# Substitutions in a minibinder against a Duganella azoreductase

The target was the FMN-dependent NADH-azoreductase from Duganella.

Target sequence: MNILHIDSCALGDHSTSRQITAAAIAALTAENEQATVLYRDLAASPLSHASGPLLQVISQRWDADIPMNAELRAEALQSASLLQEFQDADVVVLGAPMHNFSVPSTLKAWMDRLLELQLAAGRRPADLHLVLVTAGCTVMGLQSEDELLDNHEIQLKAAFQFMGVSRLHLVRKLHDLAPALVAFQHAA

Starting binder sequence: MRELLARAYGQAKPGLVTVYEIRDGEVTVRNLTDDQLAEEALARADRAGTETPVAAFARRILALQ

A model of the two together, with the target as the first chain:
């Protein structure tokens, strides 16, 4: 079983999304005696913002006039690695807390790399299960935390459905995790 | 397994991608660069005899100096 584990919350050890993604990995690996987990901490090891030249290269609008320096080459290879590990995963466990009405900026940088490259490379129907953990920071003083999370989740669902993900499991709180993982086991 | 994963997690190196291999209750850890991950993915594609569009893109980029 190939598992991709991505954290994006900047809060470190007190992050609710990090606690839930870790619990998901522990549960998945306890049920699968043979697994490979690829882990990326996007807060600790952030991706660069996608520059205009990088977007041209990964969108395959690249022509001979784009100067390919070592940094742009490395960013392009990194973008390919990001999409390949996503496409090769059986399960993706993704921490996507709401920071200021959207995903953390570090997660947006990851999404930009994947979406631009996949659009150009051709959409692949994903057989993978996406465990989408939206637990995290709330905007203090707002009355409808659930309504804000609904909107946040709608945008994330749209992005991953565009990437061809049909098996998406939402987790807002730790108690949502066990039902989400049961749905994964029966969806086959 | 939680304790084994926590100990393996402590072996992660900043700026690298961490790969955990879990077999029969044992966990091993590898820390890889994105270049090493891309090369491993291309090697897998070569063994399978199939090249995806993403693998073809990575091969074009690796051919540049």
């Amino acid at each position: 079983m190939n598992i991709l584990h991505i954290d994006s919350c900047a809060l470190g050890d007190h992050s609710t999304s990090r606690q839930i993604t870790a619990a998901a990995i522990a549960a998945l690996t306890a049920e699968n005696e043979q697994a490979t987990v690829l882990y990326r901490d996007l807060a600790a090891s952030p991706l660069s913002h996608a520059s205009g030249p990088l977007l041209q290269v990964i969108s395959q609008r690249w022509d001979a006039d784009i100067p390919m320096n070592a940094e742009l080459r490395a960013e392009a290879l990194q973008s390919a690695s990001l999409l390949q590990e996503f496409q090769d995963a059986d399960v993706v466990v993704l921490g996507a807390p709401m920071h200021n009405f959207s995903v953390p900026s570090t997660l947006k940088a990851w999404m930009d790399r994947l979406l631009e490259l996949q659009l150009a490379a051709g959409r692949r129907p994903a057989d993978l299960h996406l465990v989408l953990v939206t637990a995290g920071c709330t905007v203090m003083g707002l009355q409808s935390e659930d309504e804000l999370l609904d909107n946040h989740e709608i945008q994330l669902k749209a992005a991953f459905q565009f990437m061809g993900v049909s098996r998406l499991h939402l987790v807002r709180k730790l108690h949502d995790l066990a039902p989400a993982l049961v749905a994964f086991q029966h969806a086959a | 397994m939680r304790e084994l994963l926590a100990r393996a997690y402590g072996q992660a190196k900043p700026g690298l991608v961490t790969v955990y291999e879990i077999r029969d209750g044992e966990v091993t850890v590898r820390n890889l660069t994105d270049d090493q991950l891309a090369e491993e993915a291309l090697a897998r594609a070569d063994r399978a005899g199939t090249e995806t569009p993403v693998a073809a893109f990575a091969r074009r980029i690796l051919a540049l100096q």

Every effect reported here was computed from a predicted structure, and neither structures nor outcomes were measured.

## The binder's second helix and first strand

Trial 1 put serine in place of Asp34, in the second helix, and isoleucine in place of Thr52, in a loop. Asp34 had formed a salt bridge with target Arg40 and hydrogen bonds with target Gln78 and Ser81, while Thr52 had grazed target Gln84. Predicted binding was weaker than for the starting design, which remained the reference, the best design so far. Ile52 rested against target Gln84, but Ser34 kept none of the aspartate's bonds, and some contacts along the binder's strand disappeared. Losing the charge opposite Arg40 was a plausible cause, although neither substitution was tested alone.

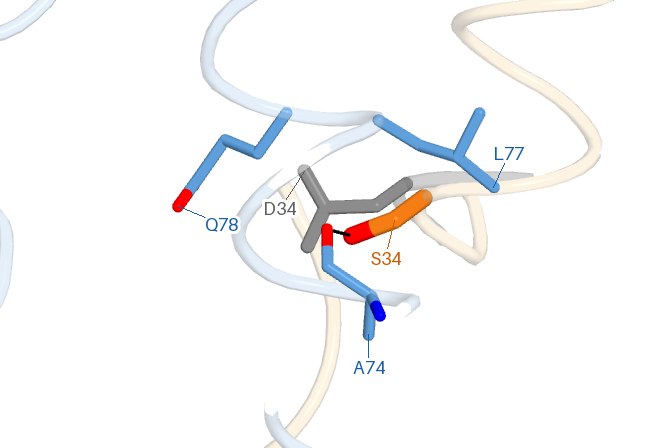
Serine (orange) in place of binder Asp34 (gray, overlaid on the new pose), with target Ala74, Leu77 and Gln78 in blue. Throughout, dashed lines are the polar contacts of just the one model drawn; the description keeps to bonds found in a majority of the models.

Trial 2 combined alanine in place of Val17, in the first strand, with valine in place of Ala41, in the second helix. Val17 had contacted target Leu38 and Arg40, and Ala41 had just reached target Gln84. Predicted binding was about the same, and neither substitution was kept. Ala17 retained only the Arg40 contact, whereas Val41 lay against target Ser81 and Gln84. The changes may have offset each other, or each may have mattered little.

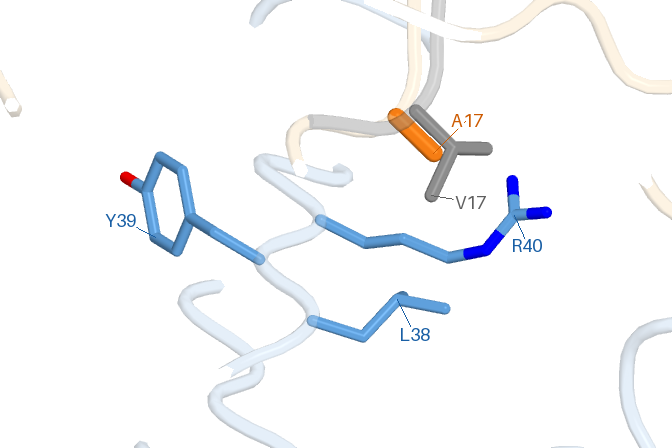
Alanine in place of binder Val17, with target Leu38, Tyr39 and Arg40.

Trial 3 introduced proline in place of Arg23, which sat at the end of the strand and brushed target Glu33 and Gln34. The variant underperformed the reference in silico and was dropped. Pro23 made the same faint contacts, but binder Glu21 lost its hydrogen bond to target Thr36, and binder Ile22 its packing against target Ala35. Proline restricts the backbone and may have distorted the strand where it paired with the target.

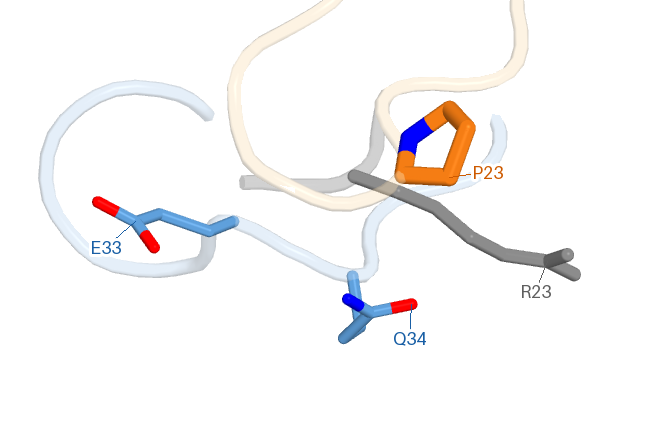
Proline in place of binder Arg23, beside target Glu33 and Gln34.

Trial 4 tested leucine in place of Ala38, a second-helix residue in slight contact with target Ser81. This design was predicted to bind better and became the reference. The leucine reached Leu77, Ala80 and Ser81 on a target helix, and binder Thr52 gained a hydrogen bond to target Gln84, though some strand contacts were lost. The larger nonpolar side chain probably covered a surface that alanine was too short to reach.

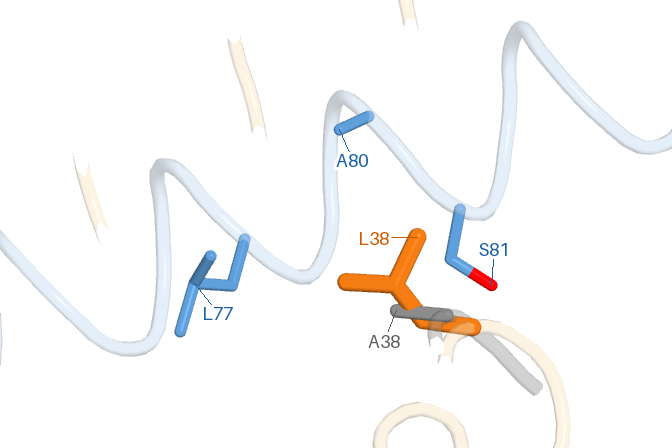
Leucine in place of binder Ala38, facing target Leu77, Ala80 and Ser81.

Trial 5 placed asparagine in place of Glu21, a strand residue that now only skimmed target Ala35 and Thr36. The variant matched the reference in silico and was not retained. Asn21 formed a hydrogen bond with target Thr36. Such a bond may add little when water can satisfy the same groups.

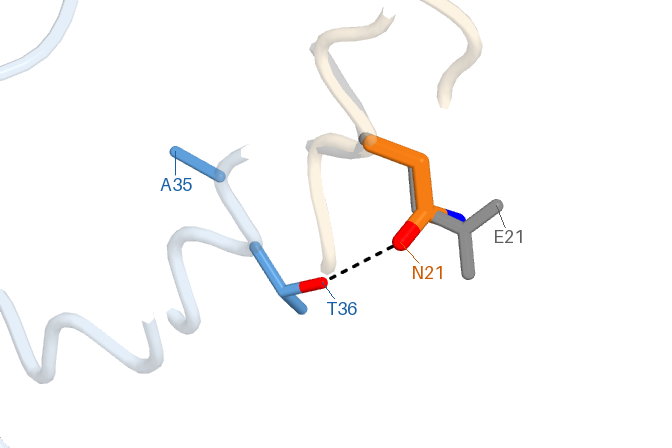
Asparagine in place of binder Glu21, near target Ala35 and Thr36.

## The binder's helices and C-terminal tail

In trial 6, the first helix carried tyrosine in place of Arg2, which had lightly touched target Ala26. Predicted binding was essentially unchanged, so the reference stood. Tyr2 lay across target Ala22 and Ala26, a contact perhaps too peripheral to matter.

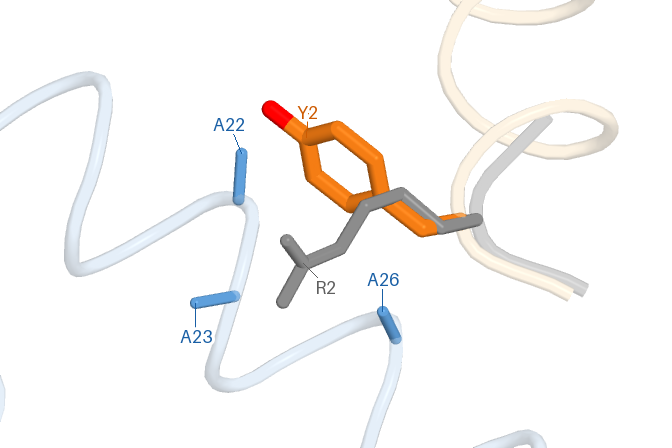
Tyrosine in place of binder Arg2, with target Ala22, Ala23 and Ala26.

Trial 7 put lysine in place of binder Leu38, which had covered target Leu77, Ala80 and Ser81. Predicted binding was far weaker, and leucine stayed. Lys38 only grazed target Ser81, and nearby binder Asp34 lost some of its contacts with the same helix. A charged group is costly to bury against nonpolar residues, which could explain why lysine fared worse here than either alanine or leucine.

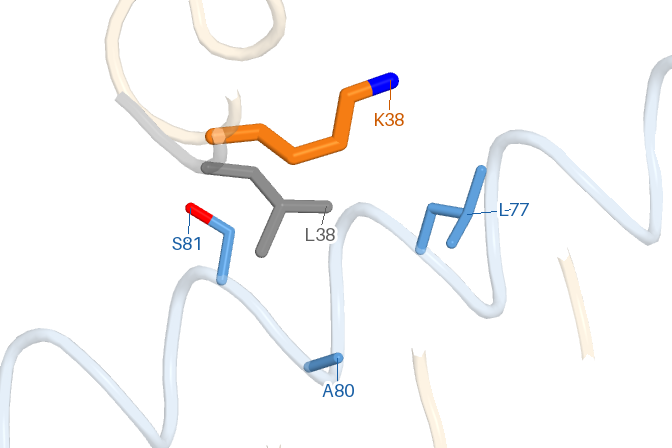
Lysine in place of binder Leu38, facing target Leu77, Ala80 and Ser81.

Trial 8 examined methionine in place of Leu64, a tail residue that contacted target Trp62 and Met68 and made a backbone hydrogen bond to target Arg73. The design performed much like the reference in silico and was set aside. Met64 kept both nonpolar contacts without the hydrogen bond, suggesting that this bond contributed little.

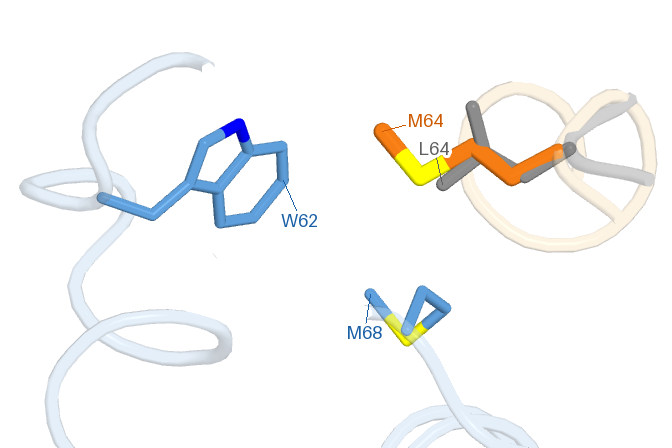
Methionine in place of binder Leu64, beside target Trp62 and Met68.

## The paired strands and surrounding contacts

Trial 9 paired phenylalanine in place of Val19, in the strand, with arginine in place of Asp24, in the following loop. Val19 had loosely approached target Thr36, Val37 and Leu38. Asp24 had shared a backbone hydrogen bond with target Glu33, bringing like charges close. The variant was predicted to bind worse and was discarded. Phe19 pressed against target Thr36 and Leu38, and Arg24 kept the backbone bond while removing the like-charge pairing. These contacts did not explain the decline, and neither substitution was isolated.

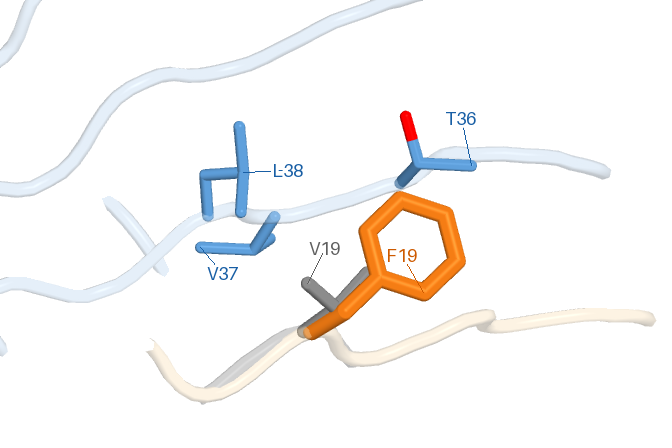
Phenylalanine in place of binder Val19, with target Thr36, Val37 and Leu38.

Trial 10 used aspartate in place of Thr18, a strand residue whose backbone was hydrogen-bonded to that of target Tyr39. There was no clear change in predicted binding, and threonine was retained. Asp18 preserved the bond, which involves only main-chain atoms and presumably tolerated either side chain.

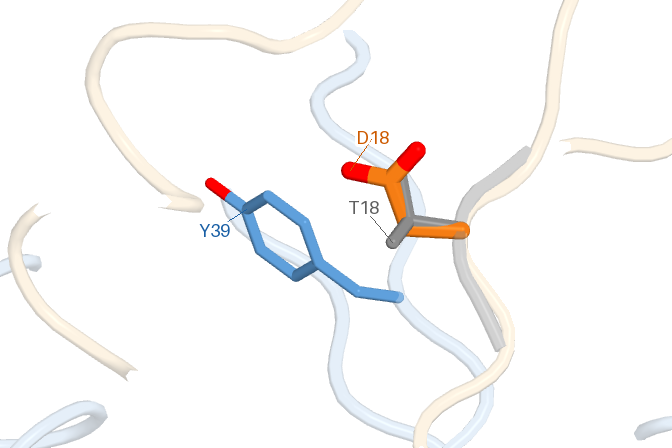
Aspartate in place of binder Thr18, opposite target Tyr39.

Trial 11 brought serine in place of Tyr9, in the first helix, and phenylalanine in place of Leu62, in the third. Tyr9 had touched target His5 and Tyr39, hydrogen-bonding to the histidine. Leu62 had contacted target Leu77 and bonded through its backbone to target Arg73. The pair left predicted binding about level and was not adopted. Ser9 lost the histidine but hydrogen-bonded to target Tyr39, while Phe62 reproduced the leucine's contacts. One polar contact may have compensated for another.

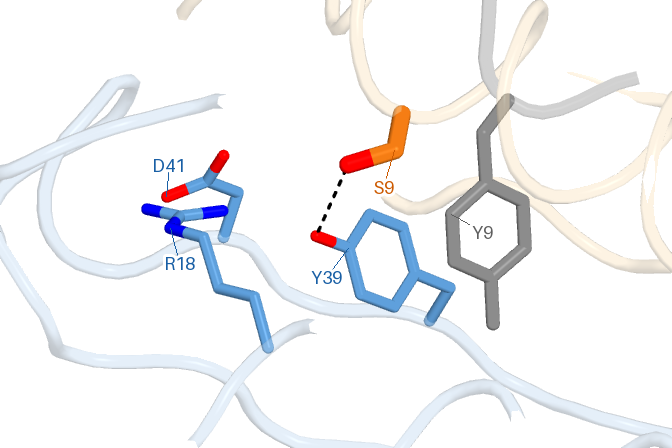
Serine in place of binder Tyr9, with the old binder overlaid on the new pose near target Arg18, Tyr39 and Asp41.

Trial 12 introduced phenylalanine in place of both Ile22, in the strand, and Leu37, in the second helix. Ile22 had rested against target Thr29 and Ala35, sharing a backbone bond with the latter, and Leu37 had met target Leu38. The design underperformed in silico, leaving the reference unchanged. Both rings kept those contacts, with Phe22 also reaching target Val37 and Phe37 reaching target Gln84 and Glu85. However, hydrogen bonds from binder Asp34 to target Ser81 and from binder Thr52 to target Gln84 disappeared. The extra bulk may have disturbed the fit, though neither ring could be singled out.

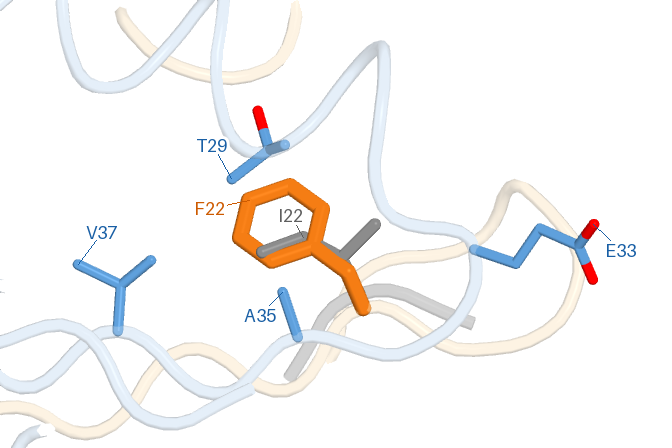
Phenylalanine in place of binder Ile22, among target Thr29, Glu33, Ala35 and Val37.

Trial 13 combined alanine in place of Val17 with threonine in place of Glu21. In the reference strand, Val17 lay against target Leu38 and Arg40, and Glu21 brushed target Ala35 and Thr36. Predicted binding hardly moved, and neither substitution was carried forward. Ala17 again kept only the Arg40 contact, and Thr21 was as loosely engaged as the glutamate. Together with trials 2 and 5, this suggested that both positions were tolerant.

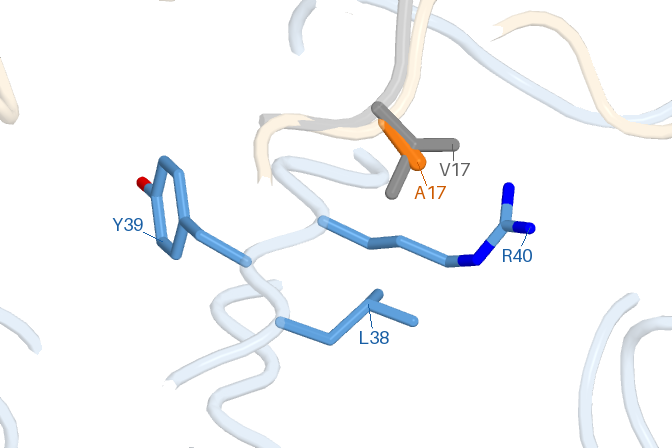
Alanine in place of binder Val17 in trial 13, with target Leu38, Tyr39 and Arg40.

## The binder's tail, third helix and mid-strand

Trial 14 tested arginine in place of Leu64, the tail residue that met target Trp62, Met68 and Arg73. The variant was on a par with the reference in silico and was not kept. Arg64 made only glancing contact with target Ile66, Met68 and Arg73. Since leucine, methionine and arginine gave similar results, this position probably contributed little.

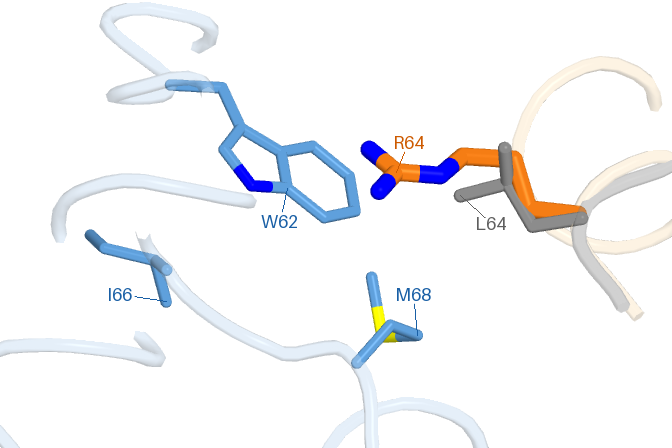
Arginine in place of binder Leu64, near target Trp62, Ile66 and Met68.

Trial 15 put proline in place of Val54 and glutamine in place of Ala55, near the start of the third helix. Val54 had contacted target Ala80, Leu83 and Gln84, the last of which Ala55 had scarcely reached. Predicted binding was stronger, and both substitutions entered the reference. Pro54 kept the valine's partners and added target Gln87. Gln55 lay against target Gln84 and hydrogen-bonded to it, and binder Thr52 also settled against that residue. Proline is often well tolerated in a helix's first turn, and glutamine offers a polar reach that alanine lacks, so either or both could have been responsible.

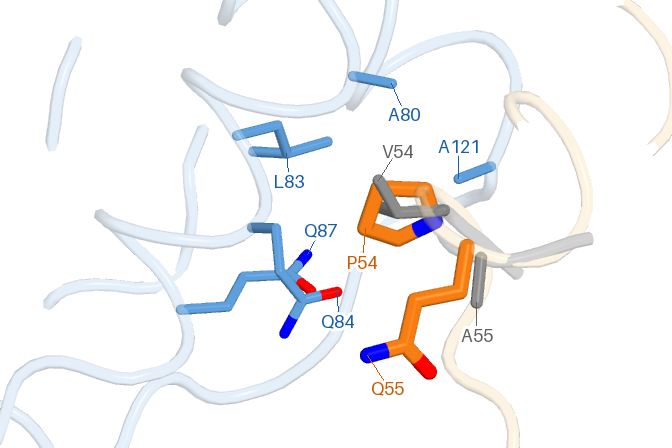
Proline in place of binder Val54 and glutamine in place of binder Ala55, with target Ala80, Leu83, Gln84, Gln87 and Ala121.

Trial 16 examined isoleucine in place of Tyr20, a mid-strand residue that lay over target Val37 and Tyr39 and shared a backbone hydrogen bond with Val37. The design outperformed the reference in silico and replaced it. Ile20 kept the backbone bond but lost the ring's contacts. Meanwhile, binder Ala12 and Thr18 gained contact with target Tyr39, as did binder Arg23 with target Gln34. Isoleucine is smaller and favors strand conformations, so it may have let its neighbors settle closer to the target.

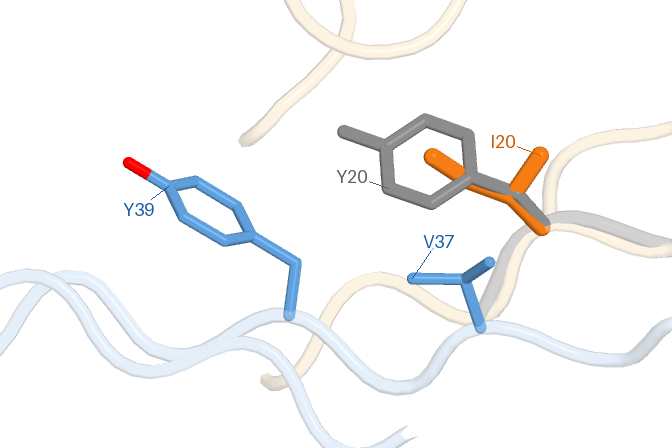
Isoleucine in place of binder Tyr20, opposite target Val37 and Tyr39.

## The interface as a whole

The best design came from trial 16 and carried Ile20, Leu38, Pro54 and Gln55. It was predicted to bind far better than the starting design, with a confidently modelled interface.

Final binder sequence: MRELLARAYGQAKPGLVTVIEIRDGEVTVRNLTDDQLLEEALARADRAGTETPPQAFARRILALQ

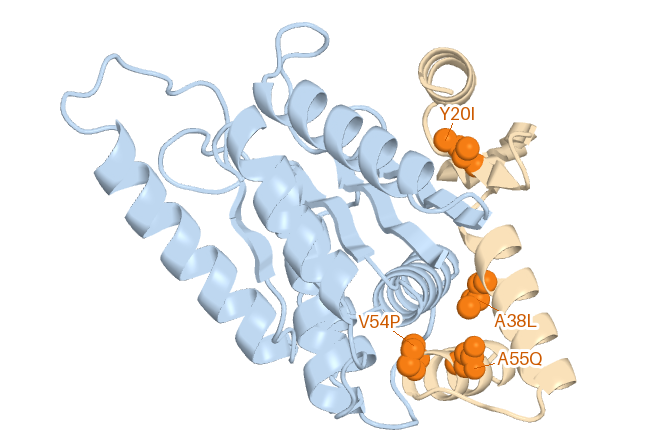
The final complex, with the target in pale blue, the binder in pale orange and side chains that differ from the start as orange spheres.

The predictions favored a binder that engaged both a strand and a helical surface of the target. Binder Thr18, Ile20 and Ile22 paired through their backbones with target Tyr39, Val37 and Ala35, and isoleucine was preferred to tyrosine at position 20. On the helical surface, binder position 38 called for a sizeable nonpolar side chain against target Leu77 and Ser81. Paired substitutions also supported, less directly, an acidic residue at binder position 34 opposite target Arg40, and proline with glutamine at positions 54 and 55 around target Gln84. Binder Phe57 and Ile61 covered a largely nonpolar patch including target Val57, Ile58, Trp62 and Ala76, but were never varied.

The predictions argued most strongly against lysine at binder position 38, and also against proline at position 23. Phenylalanine at 19 with arginine at 24, and phenylalanines at both 22 and 37, were disfavored despite their added contacts. Binder positions 2, 17, 18, 21 and 64 accepted the substitutions tried with little predicted effect.